Variants of a minibinder against a Psychrobacter protein

The target was the C-type lysozyme inhibitor domain-containing protein from Psychrobacter.

Target sequence: MNTITKIATALPALALLSACATTTPTTPETTDTPAPEKVTAAYDRMAAAPYTCTDGSTIMAKQSINKKQVILNATLPKVKWTEQKLVLNGDVKGDVASYVNDSNPKAVYAWHMKGDKGIFAMKWASGQEYKVNCQL

Starting binder sequence: QSIAEEMRERLGVSEPQLDVYADINRRTGMVEEYVRSLAELYGVDPDEFVRLFRRYYREWLRRQ

Modelled complex:
């Protein structure tokens, strides 16, 4: 510890260095709200599909009847989400359903599912990413 | 043989699916780790999937 690091020798460049260190892309941004996408498709009354993920996360996924929308209920400890609702739009091509939410200026989200496998990914405006592999 | 044909034959990924992934890649700007995760859906080598997908994606961008 040295008082020199707190004085004028901590030029704007050194202070910028300290500020940059506190904004590293490895730290998830806190308190980001889910995207503002609305439920615009029809859903049946069947239970959501319960995915278990490699980092201990859980995702409940329910596709719309026309398969062009999905509602996720996601518990992602590393992102500090607990039963967080997220609505994504997309479609099925062949045996893969793919969905995106890019309506939030602070983050983009993607969900893919094929057979018993699912992939969730998001990217913050900072460029930081989170992804997790899931299965039924 | 085209890149799409190679990916279909070797990795089991159809061209319509590749176009969906390309569109999402453009819209989201997600990087290599996301594309590598797509390989998990097909149970294939992630390095090979990324390498071929990057070539497909560059060509796909030219067609847009």
């Amino acid at each position: 510890m040295n008082t020199i690091t707190k004085i004028a020798t901590a030029l704007p460049a050194l202070a910028l260095l300290s500020a940059c260190a506190t904004t590293t892309p490895t730290t998830p941004e806190t308190t980001d709200t889910p995207a503002p996408e609305k439920v615009t498709a029809a859903y049946d009354r069947m239970a959501a599909a319960p995915y278990t993920c490699t980092d201990g996360s859980t995702i409940m996924a329910k596709q719309s009847i026309n398969k062009k929308q999905v509602i996720l209920n996601a518990t992602l400890p590393k992102v500090k989400w607990t039963e967080q609702k997220l609505v994504l739009n997309g479609d099925v091509k062949g045996d893969v359903a793919s969905y995106v939410n890019d309506s939030n200026p602070k983050a983009v989200y993607a969900w893919h599912m094929k057979g018993d496998k699912g992939i969730f990914a998001m990217k913050w405006a900072s460029g930081q990413e989170y992804k997790v592999n899931c299965q039924l | 043989q085209s890149i799409a044909e190679e990916m279909r034959e070797r990795l089991g990924v159809s061209e319509p699916q590749l176009d969906v992934y390309a569109d999402i890649n453009r819209r989201t700007g997600m990087v290599e780790e996301y594309v590598r995760s797509l390989a998990e859906l097909y149970g294939v080598d992630p390095d090979e999937f990324v390498r071929l997908f990057r070539r497909y994606y560059r060509e796909w961008l030219r067609r847009q």

All structures were modelled and all effects on binding were computed from them, not measured.

1. Y34I replaced a tyrosine on the binder's third helix that hydrogen-bonded to target His112 and lay against it and Ala121. The mutation greatly weakened predicted binding. Isoleucine met target Val108 and Ala110 instead, the pose shifted, and contacts with target Lys93 and Asp95 vanished. The ring and hydroxyl probably helped hold the binder in register.

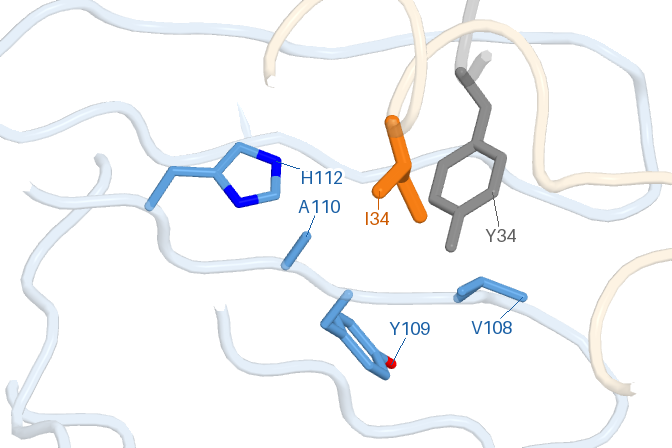
Y34I near target Val108, Ala110 and His112, with the old binder laid onto the new pose, the old side chain gray, the new one orange and target residues blue. Dashes in these pictures mark polar contacts in a single prediction; the text counts only contacts that most of the models share.

2. V20S, Y21A and T28E changed helix 2 residues that touched target Lys93, His112 and Val108, respectively. With these mutations, predicted affinity fell sharply. No reliable pose emerged. Lost packing and a charge beside a nonpolar patch were both plausible causes.

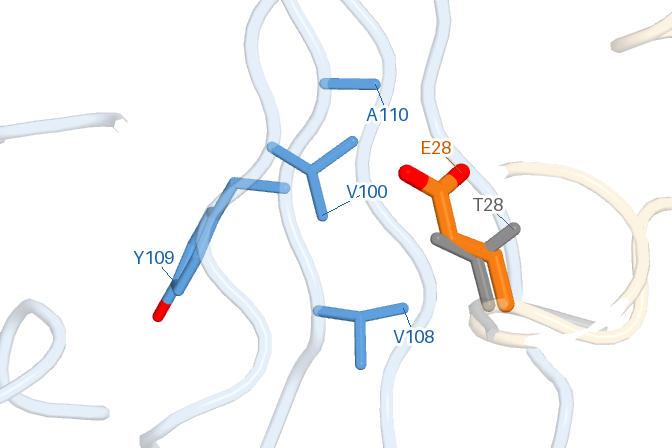
T28E laid onto the earlier pose, near target Val100, Val108 and Ala110.

3. G29M, Y34R and L38S altered the loop glycine whose backbone bonded to target Lys123 and two helix 3 residues resting on target His112. Predicted binding afterwards was far weaker. The binder could not be placed with confidence, and no one mutation could be blamed.

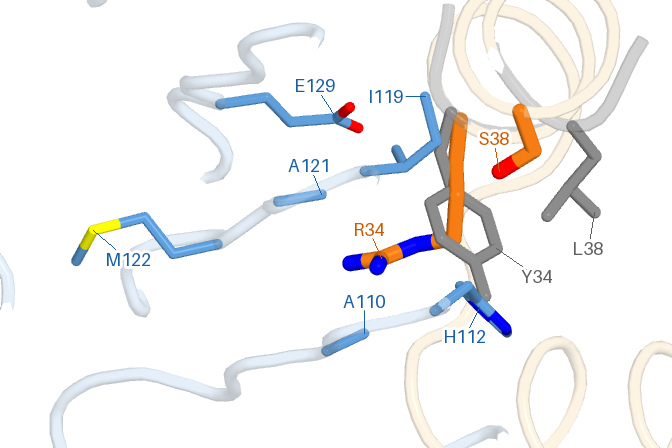
Y34R and L38S laid onto the earlier pose, near target His112, Ile119 and Ala121.

4. Consider Q17R, on helix 2, where glutamine hydrogen-bonded to target Asp95 and the backbone of Lys93. It hurt predicted binding badly and left the pose uncertain. Arginine may have been too long to reproduce the amide's bonds.

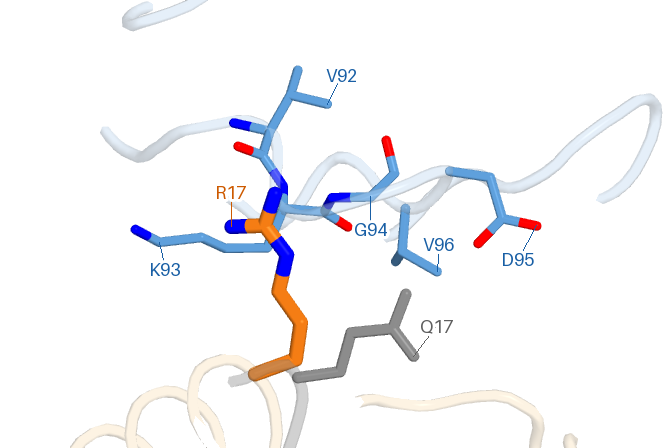
Q17R laid onto the earlier pose, near target Lys93 and Asp95.

5. I24S, T28W and M30H changed residues touching, in turn, target Val100, Val108, and a patch spanning Val108 to Ala110 and Ala121 to Lys123. Together they severely weakened predicted binding. There was no dependable pose, though two more polar side chains and a bulky indole may have suited this largely nonpolar surface poorly.

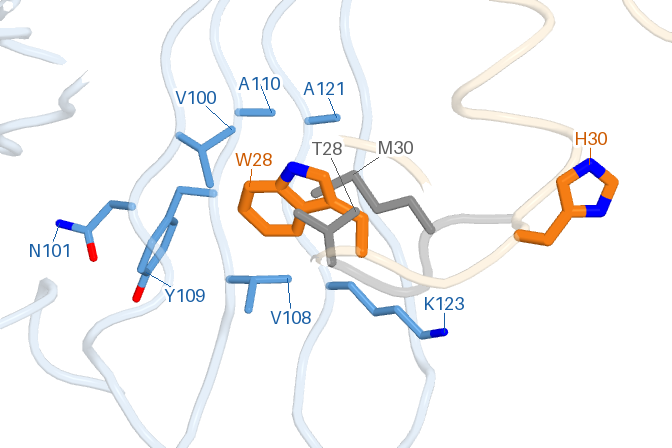
T28W and M30H laid onto the earlier pose, near target Val100, Val108 and Ala121.

6. Q17E swapped the amide that bonded to target Lys93 and Asp95 for a carboxylate. With this mutation, predicted affinity fell steeply. Glutamate bonded to the backbone of target Asp95 and touched Val96, but lost the Lys93 bond. Unable to donate hydrogen bonds, and charged like the nearby aspartate, it was probably a poor substitute despite its shape.

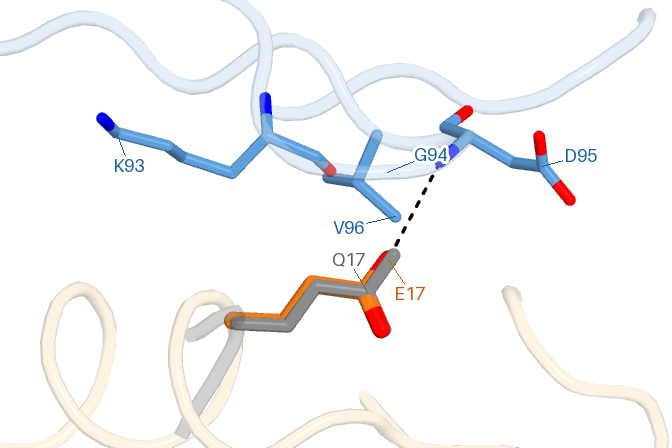
Q17E near target Lys93, Asp95 and Val96.

7. R27L, M30R and E40Q replaced the arginine that salt-bridged target Asp102 and lay on Val100, the methionine on the target's Val108 and Ala121 patch, and a glutamate whose backbone bonded to target Lys117. Computed binding afterwards was much weaker, with no trustworthy pose. Removing a paired charge while putting another on a nonpolar patch was a likely cost.

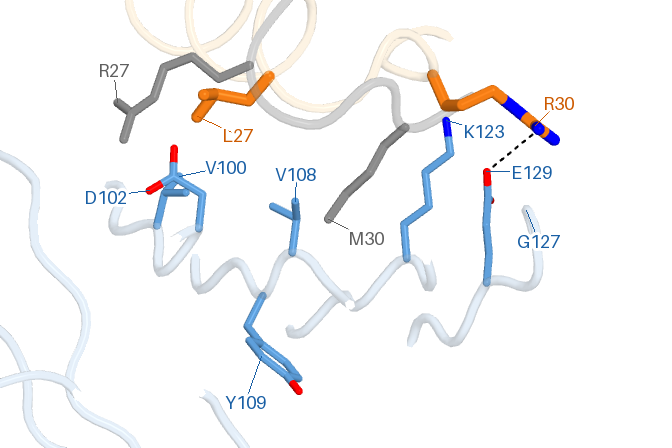
M30R and R27L near target Val100, Asp102, Val108 and Lys123.

8. Take M30L, a conservative change to the loop methionine spread across the target strands carrying Val108 and Ala121. It hurt predicted binding greatly. Leucine reached only target Ala121 and Glu129, and a new bond from binder Glu40 to target Asn133 did not compensate. The patch seemed to need a long, flexible hydrophobic chain.

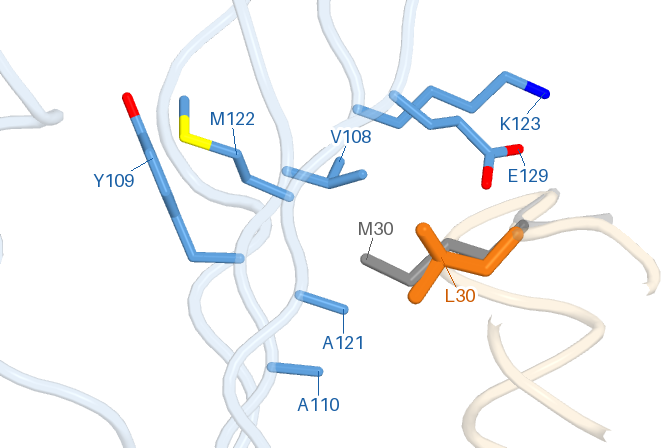
M30L near target Val108, Ala121 and Glu129.

9. R27Y put a ring where the helix 2 arginine met target Val100 and Asp102. The mutation markedly weakened predicted binding, and the pose was unresolved. Tyrosine could offer packing but no salt bridge, which probably mattered.

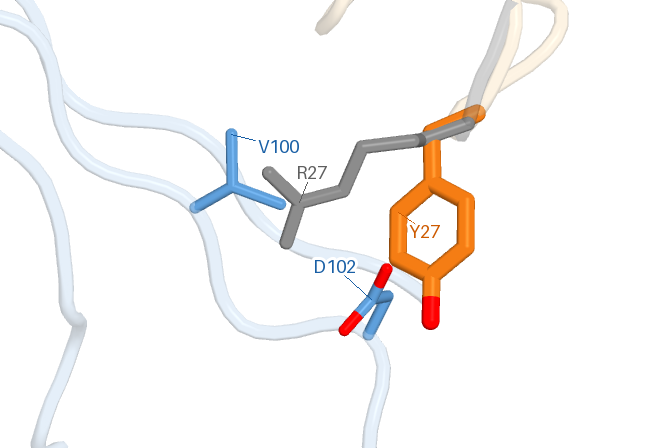
R27Y laid onto the earlier pose, near target Val100 and Asp102.

10. T28M, still on the starting sequence, lengthened a helix 2 residue that touched only target Val108. With it, predicted affinity rose, and this variant became the working design. Met28 reached target Val108, Tyr109, Ala110, Ala121 and Met122, taking over much of the patch from binder Met30, which now lay against target Lys123 and Glu129. Methionine may have filled the patch better from the helix than from the loop.

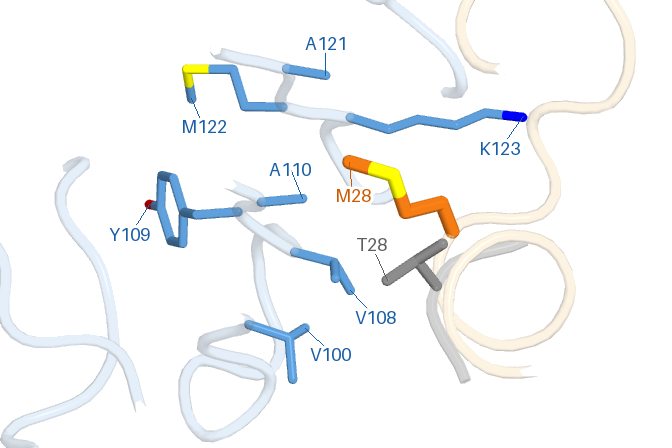
T28M near target Val108, Ala110, Ala121 and Met122.

11. S37A removed the hydroxyl from a helix 3 serine resting on target Ile119. Predicted binding afterwards was about the same, and the working design kept serine. Alanine preserved the contact, so the hydroxyl apparently added little in this setting.

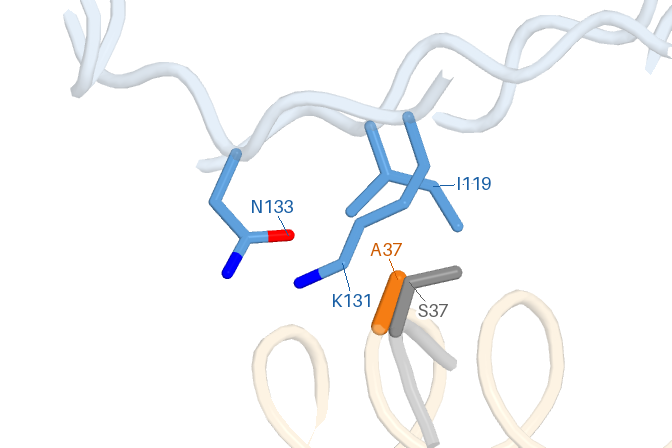
S37A near target Ile119, Lys131 and Asn133.

12. Now consider M30Q, L38A and E40L. The methionine touched target Lys123 and Glu129, the leucine target His112 and Ile119, and the glutamate target Lys117 and Asn133. The combination hurt predicted binding severely and gave no convincing pose. Lost leucine packing may have contributed, but the effects could not be separated.

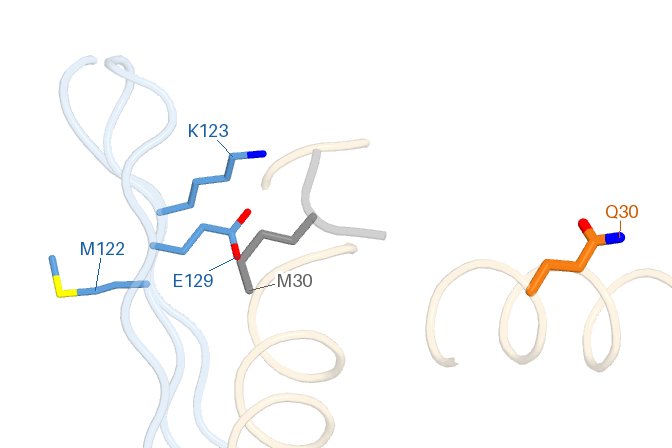
M30Q laid onto the earlier pose, near target Met122, Lys123 and Glu129.

13. Y21V shortened a helix 2 residue that leaned on target His112. The mutation weakened predicted binding. Valine made no lasting target contact, and binder Leu38 lost target Ile119 while binder Glu40 lost target Lys117 and Asn133. Despite some gains elsewhere, valine seemed too short to support this side of the interface.

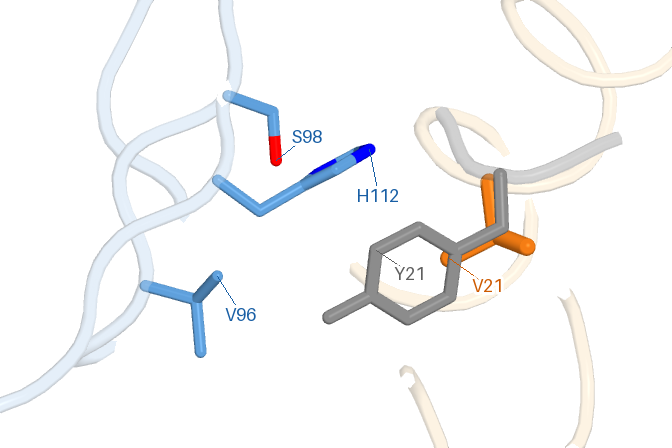
Y21V near target Val96, Ser98 and His112.

14. R27H replaced the arginine lying across target Val100 and paired with Asp102. With histidine there, predicted affinity fell a long way, and the binder's placement was doubtful. Like tyrosine, the mostly neutral histidine probably could not replace a long, positively charged side chain.

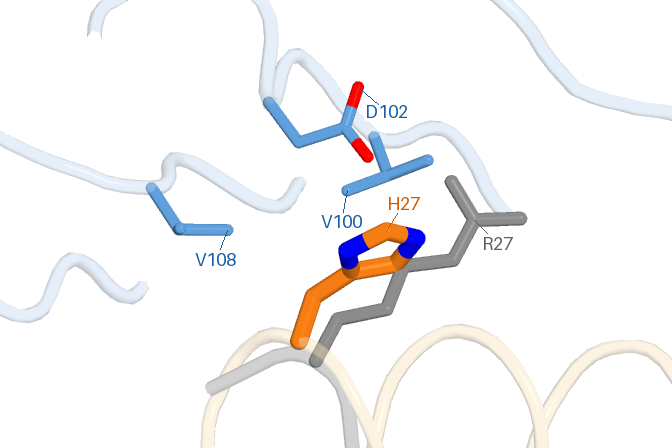
R27H near target Val100, Asp102 and Val108.

15. Y42M changed a helix 3 tyrosine that rested against target Lys114. Predicted binding afterwards was stronger, and the mutation joined T28M in the working design. Met42 bonded to that lysine through its backbone, binder Ser37 gained a hydrogen bond to target Lys131, and binder Pro16 and Gln17 settled against target Lys93, although binder Met30 lost its contacts. The benefit may have come from a small resettling of the helices more than from the new side chain's own packing.

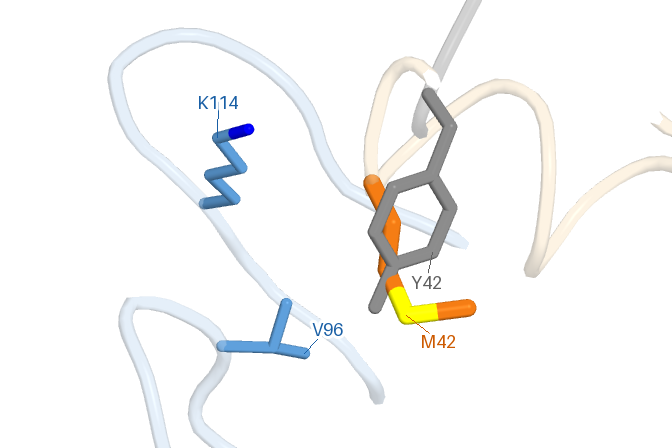
Y42M near target Val96 and Lys114.

16. Take E5A, M28A and L38I together. Binder Glu5, on helix 1, had no persistent target contact, Met28 covered the patch around target Val108 and Ala121, and binder Leu38 met target His112. The set hurt predicted binding. Ala28 was left with target Val108 and a backbone bond to Lys123, while the isoleucine only grazed target His112 and Ile119. Thinner packing at either site could have been responsible.

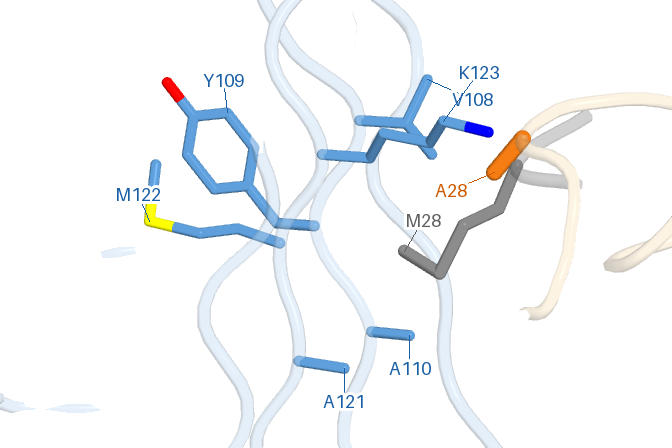
M28A near target Val108, Ala110, Ala121 and Lys123.

17. S37A came up again, now with the serine both touching target Ile119 and bonding to Lys131. The mutation greatly weakened predicted binding and left no credible pose. The contrast with variant 11 suggested that the hydroxyl mattered once it had a partner.

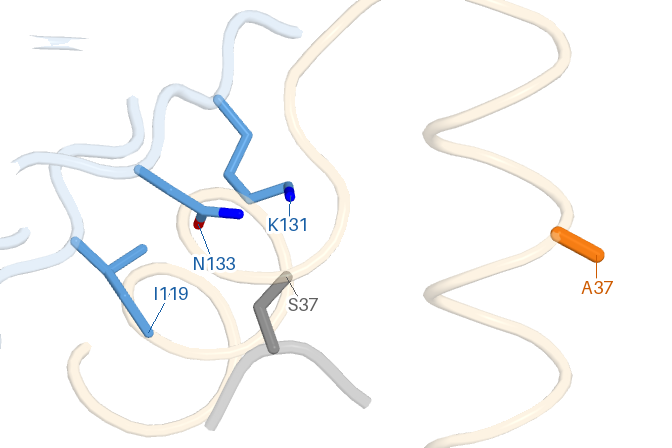
S37A laid onto the earlier pose, near target Ile119, Lys131 and Asn133.

18. S37H put a ring in place of the same serine, beside target Ile119 and Lys131. With it, predicted affinity fell sharply, and no clear binding mode emerged. Histidine can form hydrogen bonds, but was probably too large to make serine's here.

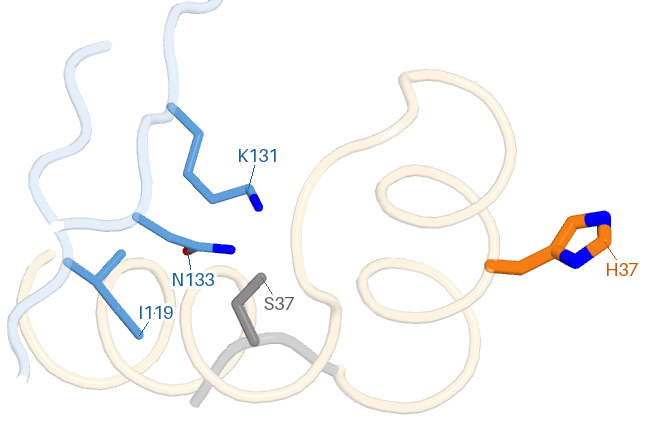
S37H laid onto the earlier pose, near target Ile119, Lys131 and Asn133.

19. P16E, V31S and V50A changed a helix 2 proline touching target Lys93, a loop valine touching target Glu129, and a helix 4 valine without lasting target contact. Predicted binding afterwards was stronger, and all three were kept. Glu16 salt-bridged target Lys93, and Ser31 bonded to target Glu129 through both backbone and side chain. These polar pairings plausibly outweighed the loss of binder Gln17's bond to target Lys93 and binder Tyr21's contact with target His112, though no mutation was tested alone.

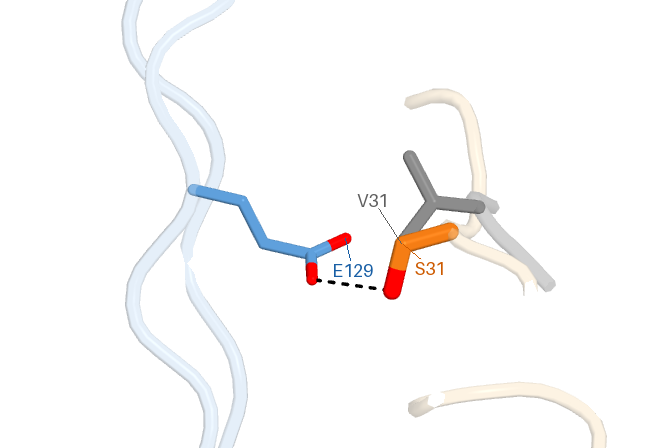
V31S near target Glu129.

The best design overall was variant 19, carrying P16E, T28M, V31S, Y42M and V50A. Its interface was confidently modelled, and its predicted binding was far stronger than that of the start.

Final binder sequence: QSIAEEMRERLGVSEEQLDVYADINRRMGMSEEYVRSLAELMGVDPDEFARLFRRYYREWLRRQ

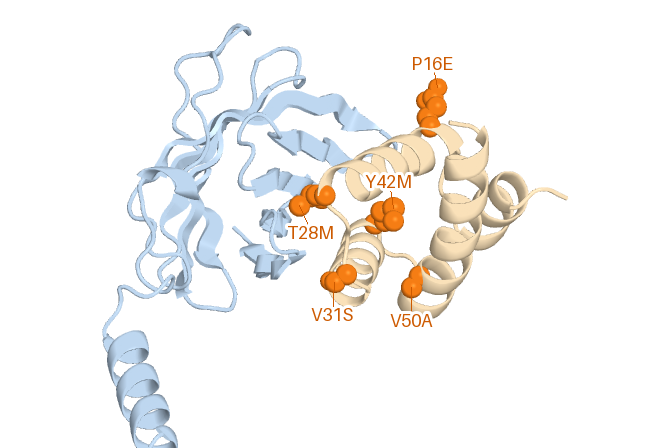
The final complex, with the target pale blue, the binder pale orange and side chains that differ from the start as orange spheres.

The predictions favored a binder that covered the target's strands with hydrophobic side chains and surrounded them with matched polar groups. At the center, that meant methionine at binder position 28 over target Val108, Ala110 and Ala121, and tyrosine at 34 bonded to target His112. Binder Ile24 covered target Val100, and binder Leu38 and Leu41 extended the packing around target His112.

Around this core, the models preferred arginine at 27 for target Asp102, a small serine at 37 for target Lys131, and methionine over tyrosine at 42 beside target Lys114. Glutamate at 16 and serine at 31, facing target Lys93 and Glu129, were favored as part of a set. The predictions argued against a charge in place of binder Gln17, rings at 27 or 37, and short branched residues in place of the tyrosines at 21 and 34. They also went against shortening whichever methionine covered the central patch, or removing the hydroxyl at 37 once it had a partner.